Engineer: This site on a bacterial MazF family transcriptional regulator mixes an exposed strand edge and hydrophobic side chains with polar loops and positive charges. How does a minibinder cover the greasy parts while satisfying the polar groups around them?

The target sequence is: MMMKENYATSFRSLQKVSSQNFGIPRRTKCGMSIYRQRDIVLVPFPFSDLSIQKVRPVLILSNDAYNQQSSDIVVCGLTTNLRPAPYSIIVDVADVEQPGTLRHKSRIKVDTIASLEQSIIVKQIARLKLSVFRKIVTKIGDLVKTP

The starting binder, 69 residues long, is: MIRYSQEASERDRRIAERAAREIEREYGVSLSDITVVDVDHLEKEGLPYVVFHFRFGGMSAYYIHRLDQ

The predicted pose of the binder on its target:
Amino acid sequence: MMMKENYATSFRSLQKVSSQNFGIPRRTKCGMSIYRQRDIVLVPFPFSDLSIQKVRPVLILSNDAYNQQSSDIVVCGLTTNLRPAPYSIIVDVADVEQPGTLRHKSRIKVDTIASLEQSIIVKQIARLKLSVFRKIVTKIGDLVKTP
Amino acid sequence: MIRYSQEASERDRRIAERAAREIEREYGVSLSDITVVDVDHLEKEGLPYVVFHFRFGGMSAYYIHRLDQ
């Protein structure tokens, strides 16, 4: 709850540094959001105040209808810290459709869910295969299930 | 000195070195163990940026810088 409001406010303060179409018209074509469920995208790290800023990968969880109707997206984080943890999934090159610069193992932290303004997205770096994303959906169900 | 897996301009190398010092400080790694594996120039709202992807050990970090600053 608090993360949603504070997170969005923090990212807005960084928006001036990284809010632009990335050489490919991504948001203005056809009036539709270009960010889709299962995209792995880079977003600013909220506590960087240096002229060079750390950005980090996140996985888009929200479905395409939501992304087209909202200024926000719902995401969860990725890390290269592969230490096993509950509510996470380790993914490798074979698990992504576009393995560009994401050509290494990562751990998807399903429990680090946040809502972010779409305008802060720097670029897409990969997209998780559907079969793997279904495992993410199962983990979300496990995370929020009632006794 | 940090390593590069692709060609990078002198300007990009200077910027990458600043980010690498942040990585050295944060993760306790030597600069010689840090590799720039991608340098991507892009525009956002008409402003030029560069995005770096670093690898060091089994880890990654990404940094962005606005080129007209």
């Amino acid at each position: 709850m608090m993360m949603k409001e504070n997170y969005a406010t923090s990212f807005r303060s960084l928006q001036k540094v990284s809010s632009q179409n990335f050489g490919i018209p991504r948001r203005t074509k056809c009036g539709m959001s270009i960010y889709r469920q299962r995209d792995i995208v880079l977003v600013p790290f909220p506590f960087s105040d240096l002229s060079i800023q750390k950005v980090r990968p996140v996985l888009i969880l929200s479905n395409d209808a939501y992304n087209q109707q909202s200024s926000d997206i719902v995401v969860c984080g990725l890390t290269t810290n592969l230490r096993p943890a509950p509510y996470s999934i380790i993914v490798d090159v074979a698990d992504v459709e576009q393995p560009g610069t994401l050509r290494h193992k990562s751990r998807i932290k399903v429990d680090t869910i946040a809502s972010l303004e779409q305008s802060i997205i720097v670029k897409q770096i990969a997209r998780l295969k559907l079969s793997v994303f279904r495992k993410i959906v199962t983990k979300i169900g496990d995370l929020v299930k009632t006794p | 000195m940090i390593r590069y897996s692709q060609e990078a301009s002198e300007r990009d190398r200077r910027i990458a070195e600043r980010a690498a010092r942040e990585i050295e400080r944060e993760y306790g790694v030597s600069l010689s163990d840090i590799t720039v594996v991608d340098v991507d120039h892009l525009e956002k709202e008409g402003l030029p940026y560069v995005v770096f992807h670093f690898r060091f050990g089994g880890m990654s970090a990404y940094y962005i810088h606005r080129l007209d600053q």

Analyst: All structures and binding effects here are inferred by computation rather than observed. The binder's third strand pairs with the target's edge, with backbone hydrogen bonds from binder Tyr62 to target Val55 and from binder Ile64 to target Gln53. Its first helix meets target Ser51, Ile52 and Lys54. Each variant is compared with the parent, meaning the best design so far.

Engineer: What happens with leucine in place of the binder's His65?

Analyst: His65, on the third strand, rests against target Ser51 and Ile52 and hydrogen-bonds to the Ser51 backbone. The variant is predicted to bind more weakly, so histidine stays. Leucine touches both residues but cannot make that hydrogen bond, which probably accounts for the loss.

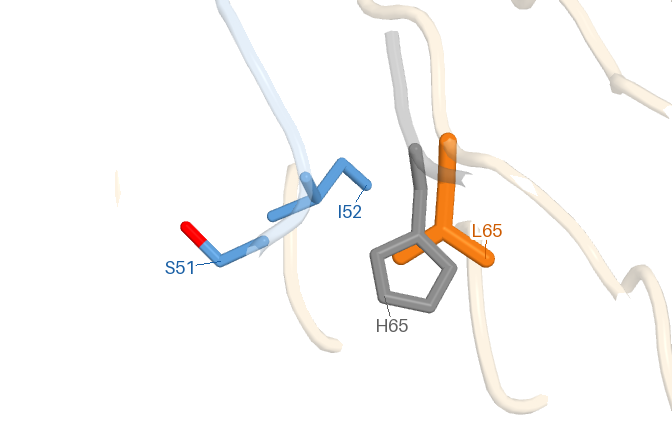
Leucine (orange) in place of binder His65 (gray), with target Ser51 and Ile52 in blue. Each close-up shows one of several predicted models, with close polar atoms joined by dashes; the discussion ignores those that don't recur across predictions.

Engineer: And threonine in place of its neighbor Ile64?

Analyst: Besides pairing through its backbone, Ile64 lies against target Gln53, Val55 and Val122. This variant is predicted to bind far more weakly and is dropped. No reliable pose emerges, but a plausible cause is the cost of burying a hydroxyl against the valines.

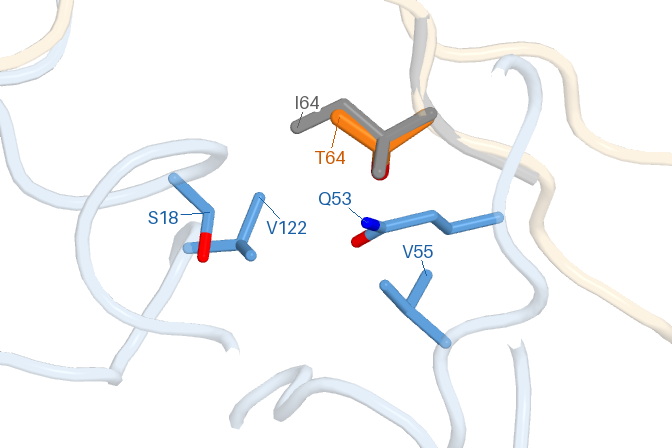
Threonine in place of binder Ile64, overlaid on the parent's pose, with target Ser18, Gln53, Val55 and Val122.

Engineer: What about histidine in place of Arg55, on the binder's second strand?

Analyst: Arg55 leans on target His104. Predicted binding is about the same, and the parent stands. Histidine keeps that contact and adds a hydrogen bond to His104, while binder His53 reaches target Arg103. However, binder Ser60 loses its own hydrogen bond to His104, so the changes may cancel.

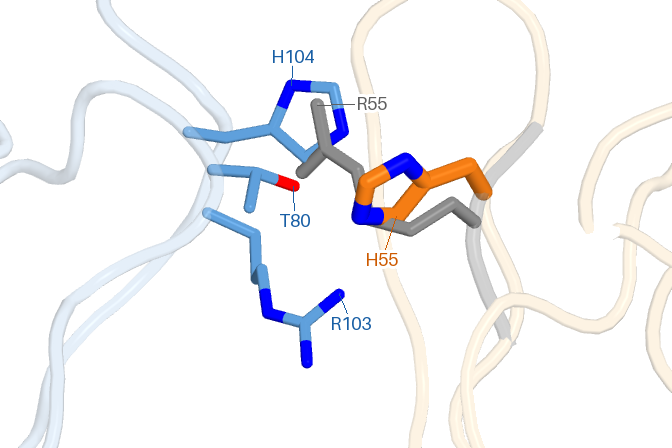
Histidine in place of binder Arg55, with target Thr80, Arg103 and His104.

Engineer: How does arginine in place of Met59 fare?

Analyst: Met59, on the binder's third strand, sits against Thr80 in a target loop. The variant is predicted to bind more tightly and becomes the parent. Arginine only grazes Thr80, so the contacts don't explain the gain. A charged side chain may simply suit this polar loop better.

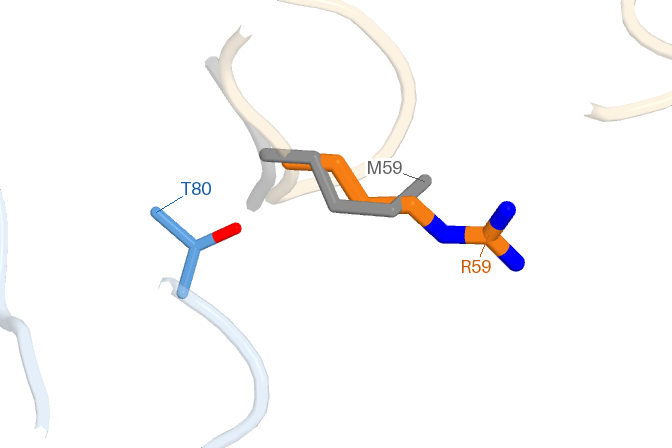
Arginine in place of binder Met59, with target Thr80.

Engineer: On the binder's first strand, what does isoleucine in place of Val37 do?

Analyst: Val37 has no consistent contact with the target. Predicted binding is essentially unchanged, so valine remains. The pose shifts, and isoleucine meets target Arg103, hydrogen-bonding to it through the backbone. Binder Asp38 and His53 leave target Thr101 for Arg103, with Asp38 forming a salt bridge. It looks like an even trade.

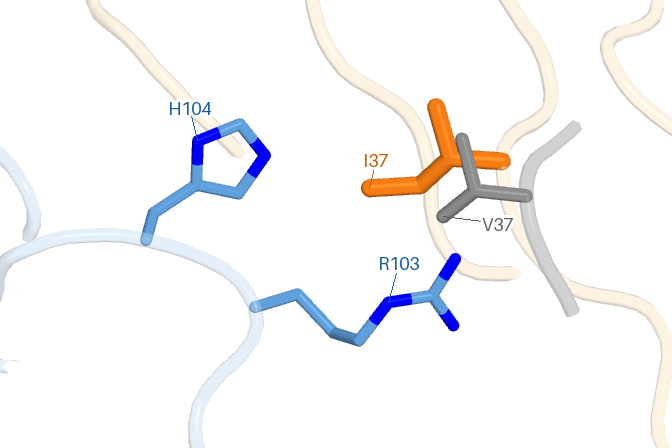
Isoleucine in place of binder Val37, with target Arg103 and His104.

Engineer: Suppose the binder has leucine in place of Tyr62.

Analyst: Tyr62 nestles among target Leu42, Val55, Pro57 and Ile125 while its backbone pairs with Val55. With leucine, the design is predicted to bind far more weakly, and tyrosine is kept. The variant has no dependable pose. Leucine is hydrophobic too, but presumably cannot cover this patch as the broad ring does.

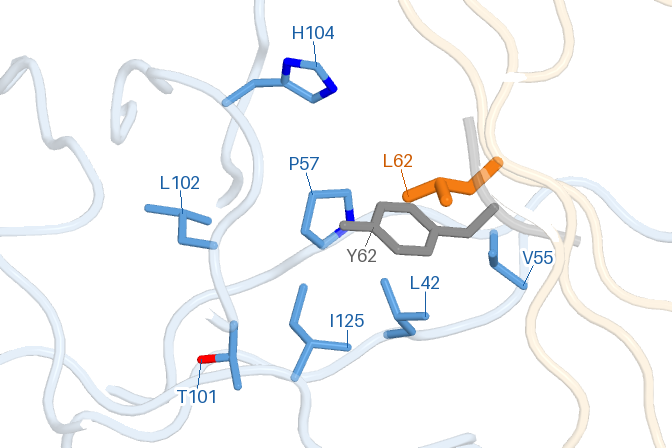
Leucine in place of binder Tyr62, with target residues including Leu42, Val55, Pro57 and Ile125.

Engineer: What comes of tyrosine in place of Ser60?

Analyst: In this parent, Ser60 on the binder's third strand only brushes target Thr80 and His104. The variant is predicted to bind more weakly and is set aside. Tyrosine presses against both, but binder Asp38 and His53 lose contact with target Thr101, including a hydrogen bond from His53. The added bulk may disturb the neighboring fit.

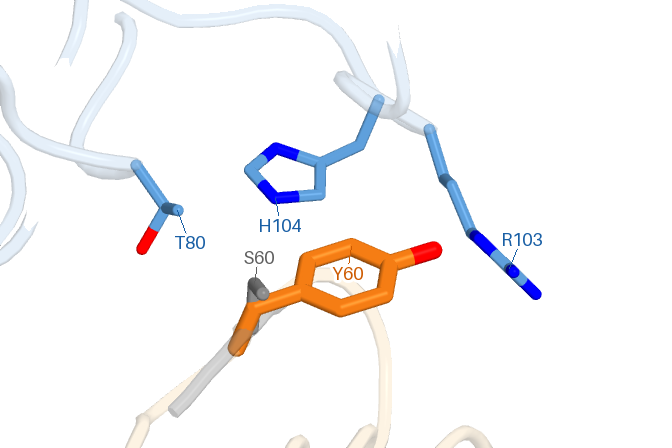
Tyrosine in place of binder Ser60, with target Thr80, Arg103 and His104.

Engineer: And glutamate in place of Phe52, on the binder's second strand?

Analyst: That phenylalanine contacts the target's Ile52. The replacement gives a design predicted to bind far more weakly, so it is not kept. No trustworthy pose is available. A charge here likely spoils the hydrophobic contact and might also unsettle the binder's own fold.

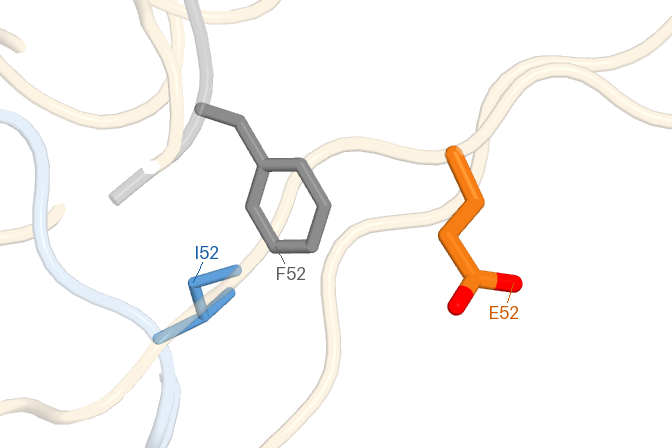
Glutamate in place of binder Phe52, overlaid on the parent's pose, with target Ile52.

Engineer: What about valine in place of Ile64?

Analyst: Binder Ile64 touches target Gln53, Val55 and Val122. The valine variant is predicted to bind more tightly and is carried forward, along with Arg59. It keeps the backbone bond to Gln53 and the contacts with both valines, but no longer packs against Gln53. Binder Val51 also gains contact with target Lys123. A smaller side chain may let the sheet settle better, and since threonine has nearly the same shape, being nonpolar seems to matter.

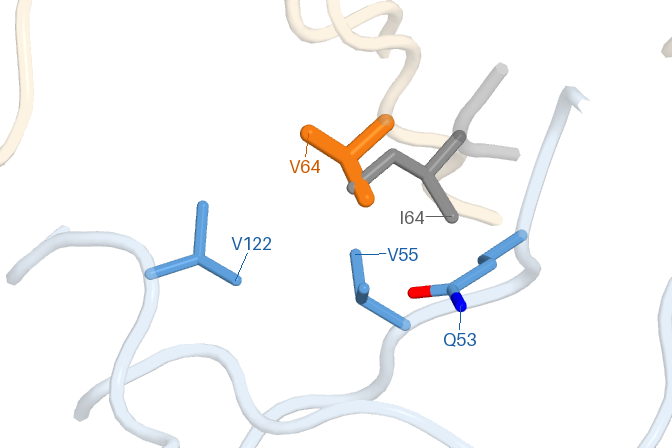
Valine in place of binder Ile64, with target Gln53, Val55 and Val122.

Engineer: In a binder loop, what is the effect of glutamine in place of Glu45?

Analyst: Glu45 makes only glancing contact with target Phe22 and Ile24. The variant is predicted to bind about as tightly as the parent, which is retained. Glutamine rests on target Pro25, but neither this contact nor the lost charge appears to count for much.

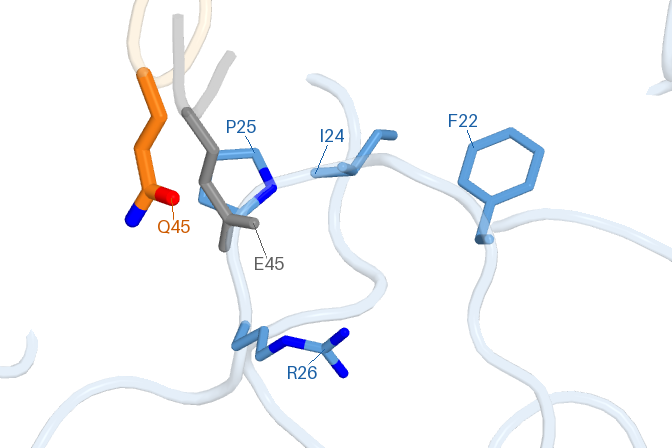
Glutamine in place of binder Glu45, with target Phe22, Ile24, Pro25 and Arg26.

Engineer: How about glutamate in place of Arg59?

Analyst: In the current parent, binder Arg59 hydrogen-bonds to target Thr80. With the charge reversed, the design is predicted to bind more weakly, so arginine stays. Glutamate also bonds to Thr80, and binder Tyr62 gains a hydrogen bond to the backbone of target Thr101, but binder Ser60 loses its backbone bond to Thr80. That loss or the negative charge could be responsible.

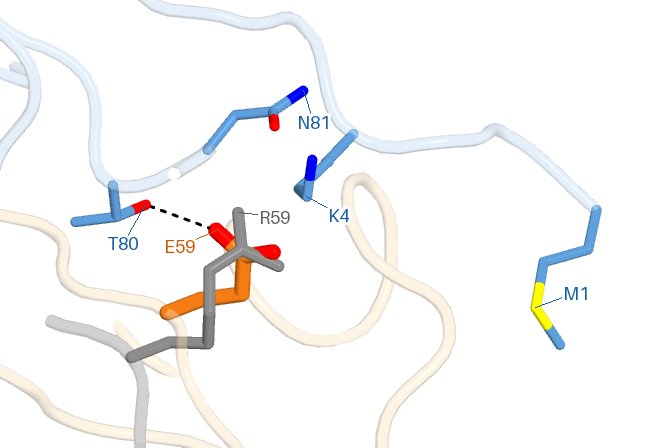
Glutamate in place of binder Arg59, with target Met1, Lys4, Thr80 and Asn81.

Engineer: What does serine in place of Arg55 give?

Analyst: Binder Arg55 still lies against target His104. This variant is predicted to bind more tightly, so Ser55 joins Arg59 and Val64 in the parent. Serine hydrogen-bonds to His104, and binder Val37 and His53 engage target Arg103. In exchange, binder Asp38 leaves target Thr101, His53 loses its hydrogen bond there, and binder Ser60 loses its bond to His104. Histidine at position 55 also bonds to His104 without a predicted gain, so serine's small size may be what helps the loop fit.

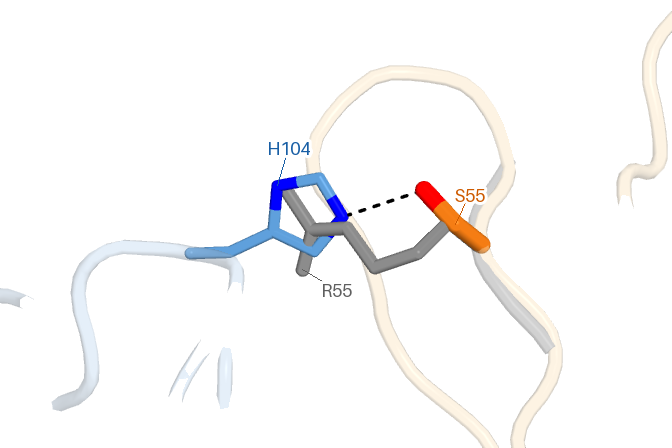
Serine in place of binder Arg55, with the earlier binder overlaid on the new pose beside target His104.

Engineer: And aspartate in place of Glu45?

Analyst: Binder Glu45 now has no steady partner on the target. Predicted binding stays about level, and the parent is unchanged. Aspartate just skims target Ile24, while binder Arg59 loses its backbone hydrogen bond to target His104. As with glutamine, the position seems too peripheral to matter much.

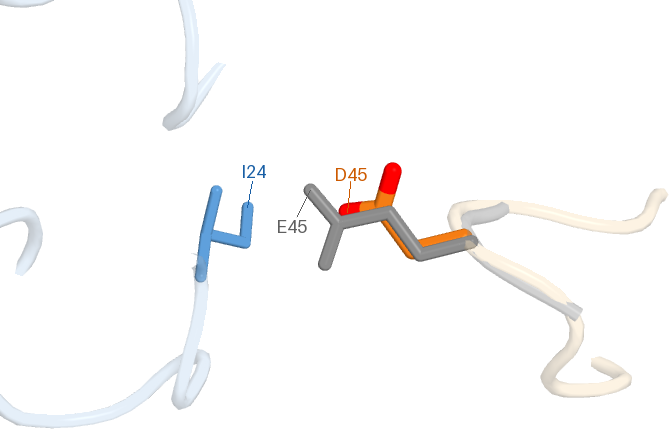
Aspartate in place of binder Glu45, with the parent overlaid on the variant's pose beside target Ile24.

Engineer: What happens with serine in place of Gly58?

Analyst: This binder loop residue lightly touches target Thr80 and His104. The two designs are predicted to bind similarly, so glycine remains. Serine makes the same faint contacts, and binder Ser60 settles against His104. There is apparently room for a small side chain but little for it to do.

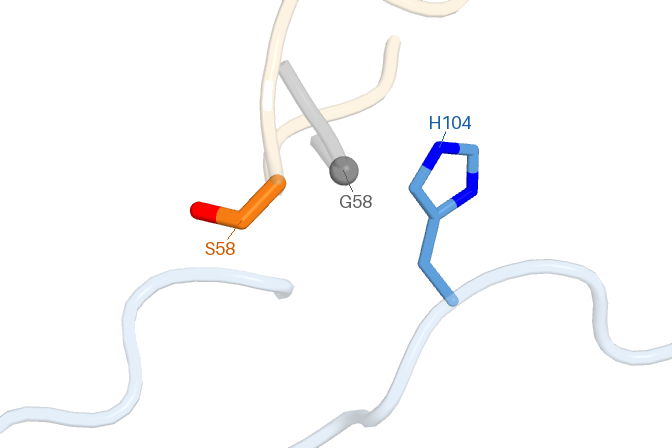
Serine in place of binder Gly58, with target His104.

Engineer: And serine in place of Arg59?

Analyst: In this parent, binder Arg59 lies along target Thr80 and Asn81, hydrogen-bonds to Thr80, and bonds through its backbone to target His104. The variant is predicted to bind more weakly and is not adopted. Serine scarcely reaches Thr80 and His104. Binder Lys44 gains contact with target Ile24, and binder Ser60 with His104, but these seemingly cannot make up for arginine's reach and charge.

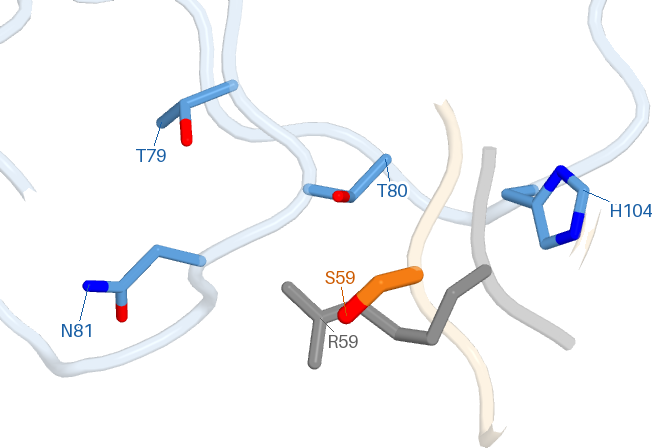
Serine in place of binder Arg59, with target Thr79, Thr80, Asn81 and His104.

Engineer: How does glutamate in place of Arg59 fare now that the parent carries Ser55?

Analyst: Binder Arg59 starts from those same contacts with target Thr80, Asn81 and His104. Here the variant is predicted to bind far more weakly, and arginine is kept. Glutamate only grazes Thr80 and His104, though binder Ser60 gains contact with His104. The penalty may be larger than before because arginine has more to lose in this parent.

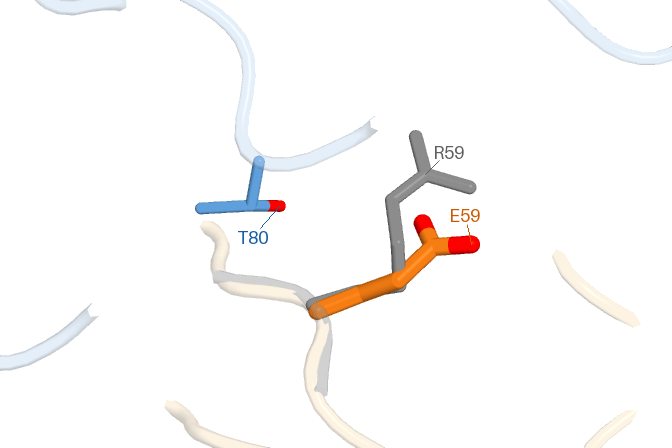
Glutamate in place of binder Arg59, with the parent overlaid on the variant's pose beside target Thr80.

Engineer: Which design comes out best overall?

Analyst: The one with serine in place of Arg55, arginine in place of Met59 and valine in place of Ile64. It is predicted to bind far more tightly than the starting binder, and its interface is modelled with confidence.

Its sequence is: MIRYSQEASERDRRIAERAAREIEREYGVSLSDITVVDVDHLEKEGLPYVVFHFSFGGRSAYYVHRLDQ

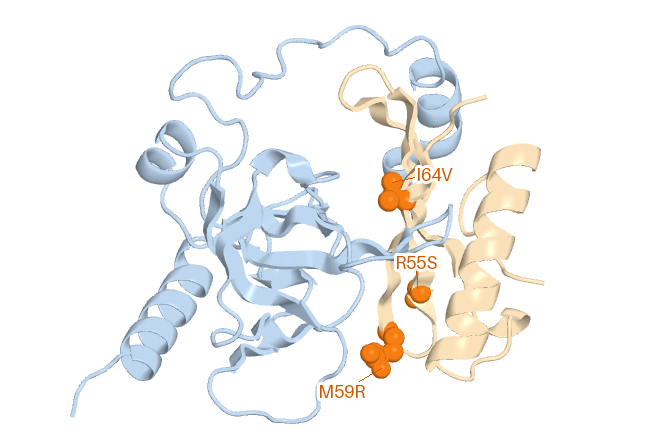
The whole final complex, with the target pale blue, the binder pale orange and the side chains that differ from the start as orange spheres.

Engineer: So what does this target want from a binder?

Analyst: The predictions favor a strand paired with target Gln53 and Val55, supported by well-fitted hydrophobic side chains. On the binder, that means an aromatic ring at 62, a compact nonpolar residue at 64, and Phe52 against the target's Ile52. Around these, they favor a hydrogen-bonding histidine at 65, small residues at 55 and 60 near target His104, and a long, positive arginine at 59 beside target Thr80. Salt bridges from binder Glu26 to target Lys54 and from binder Asp40 to target Lys123 persist, though no variant tests them.

The predictions argue against a polar group at binder position 64, negative charge at 52 or 59, a short side chain at 59, bulk at 60, and leucine at 62 or 65. The modest replacements at 37, 45 and 58 make little predicted difference, even when they add contacts.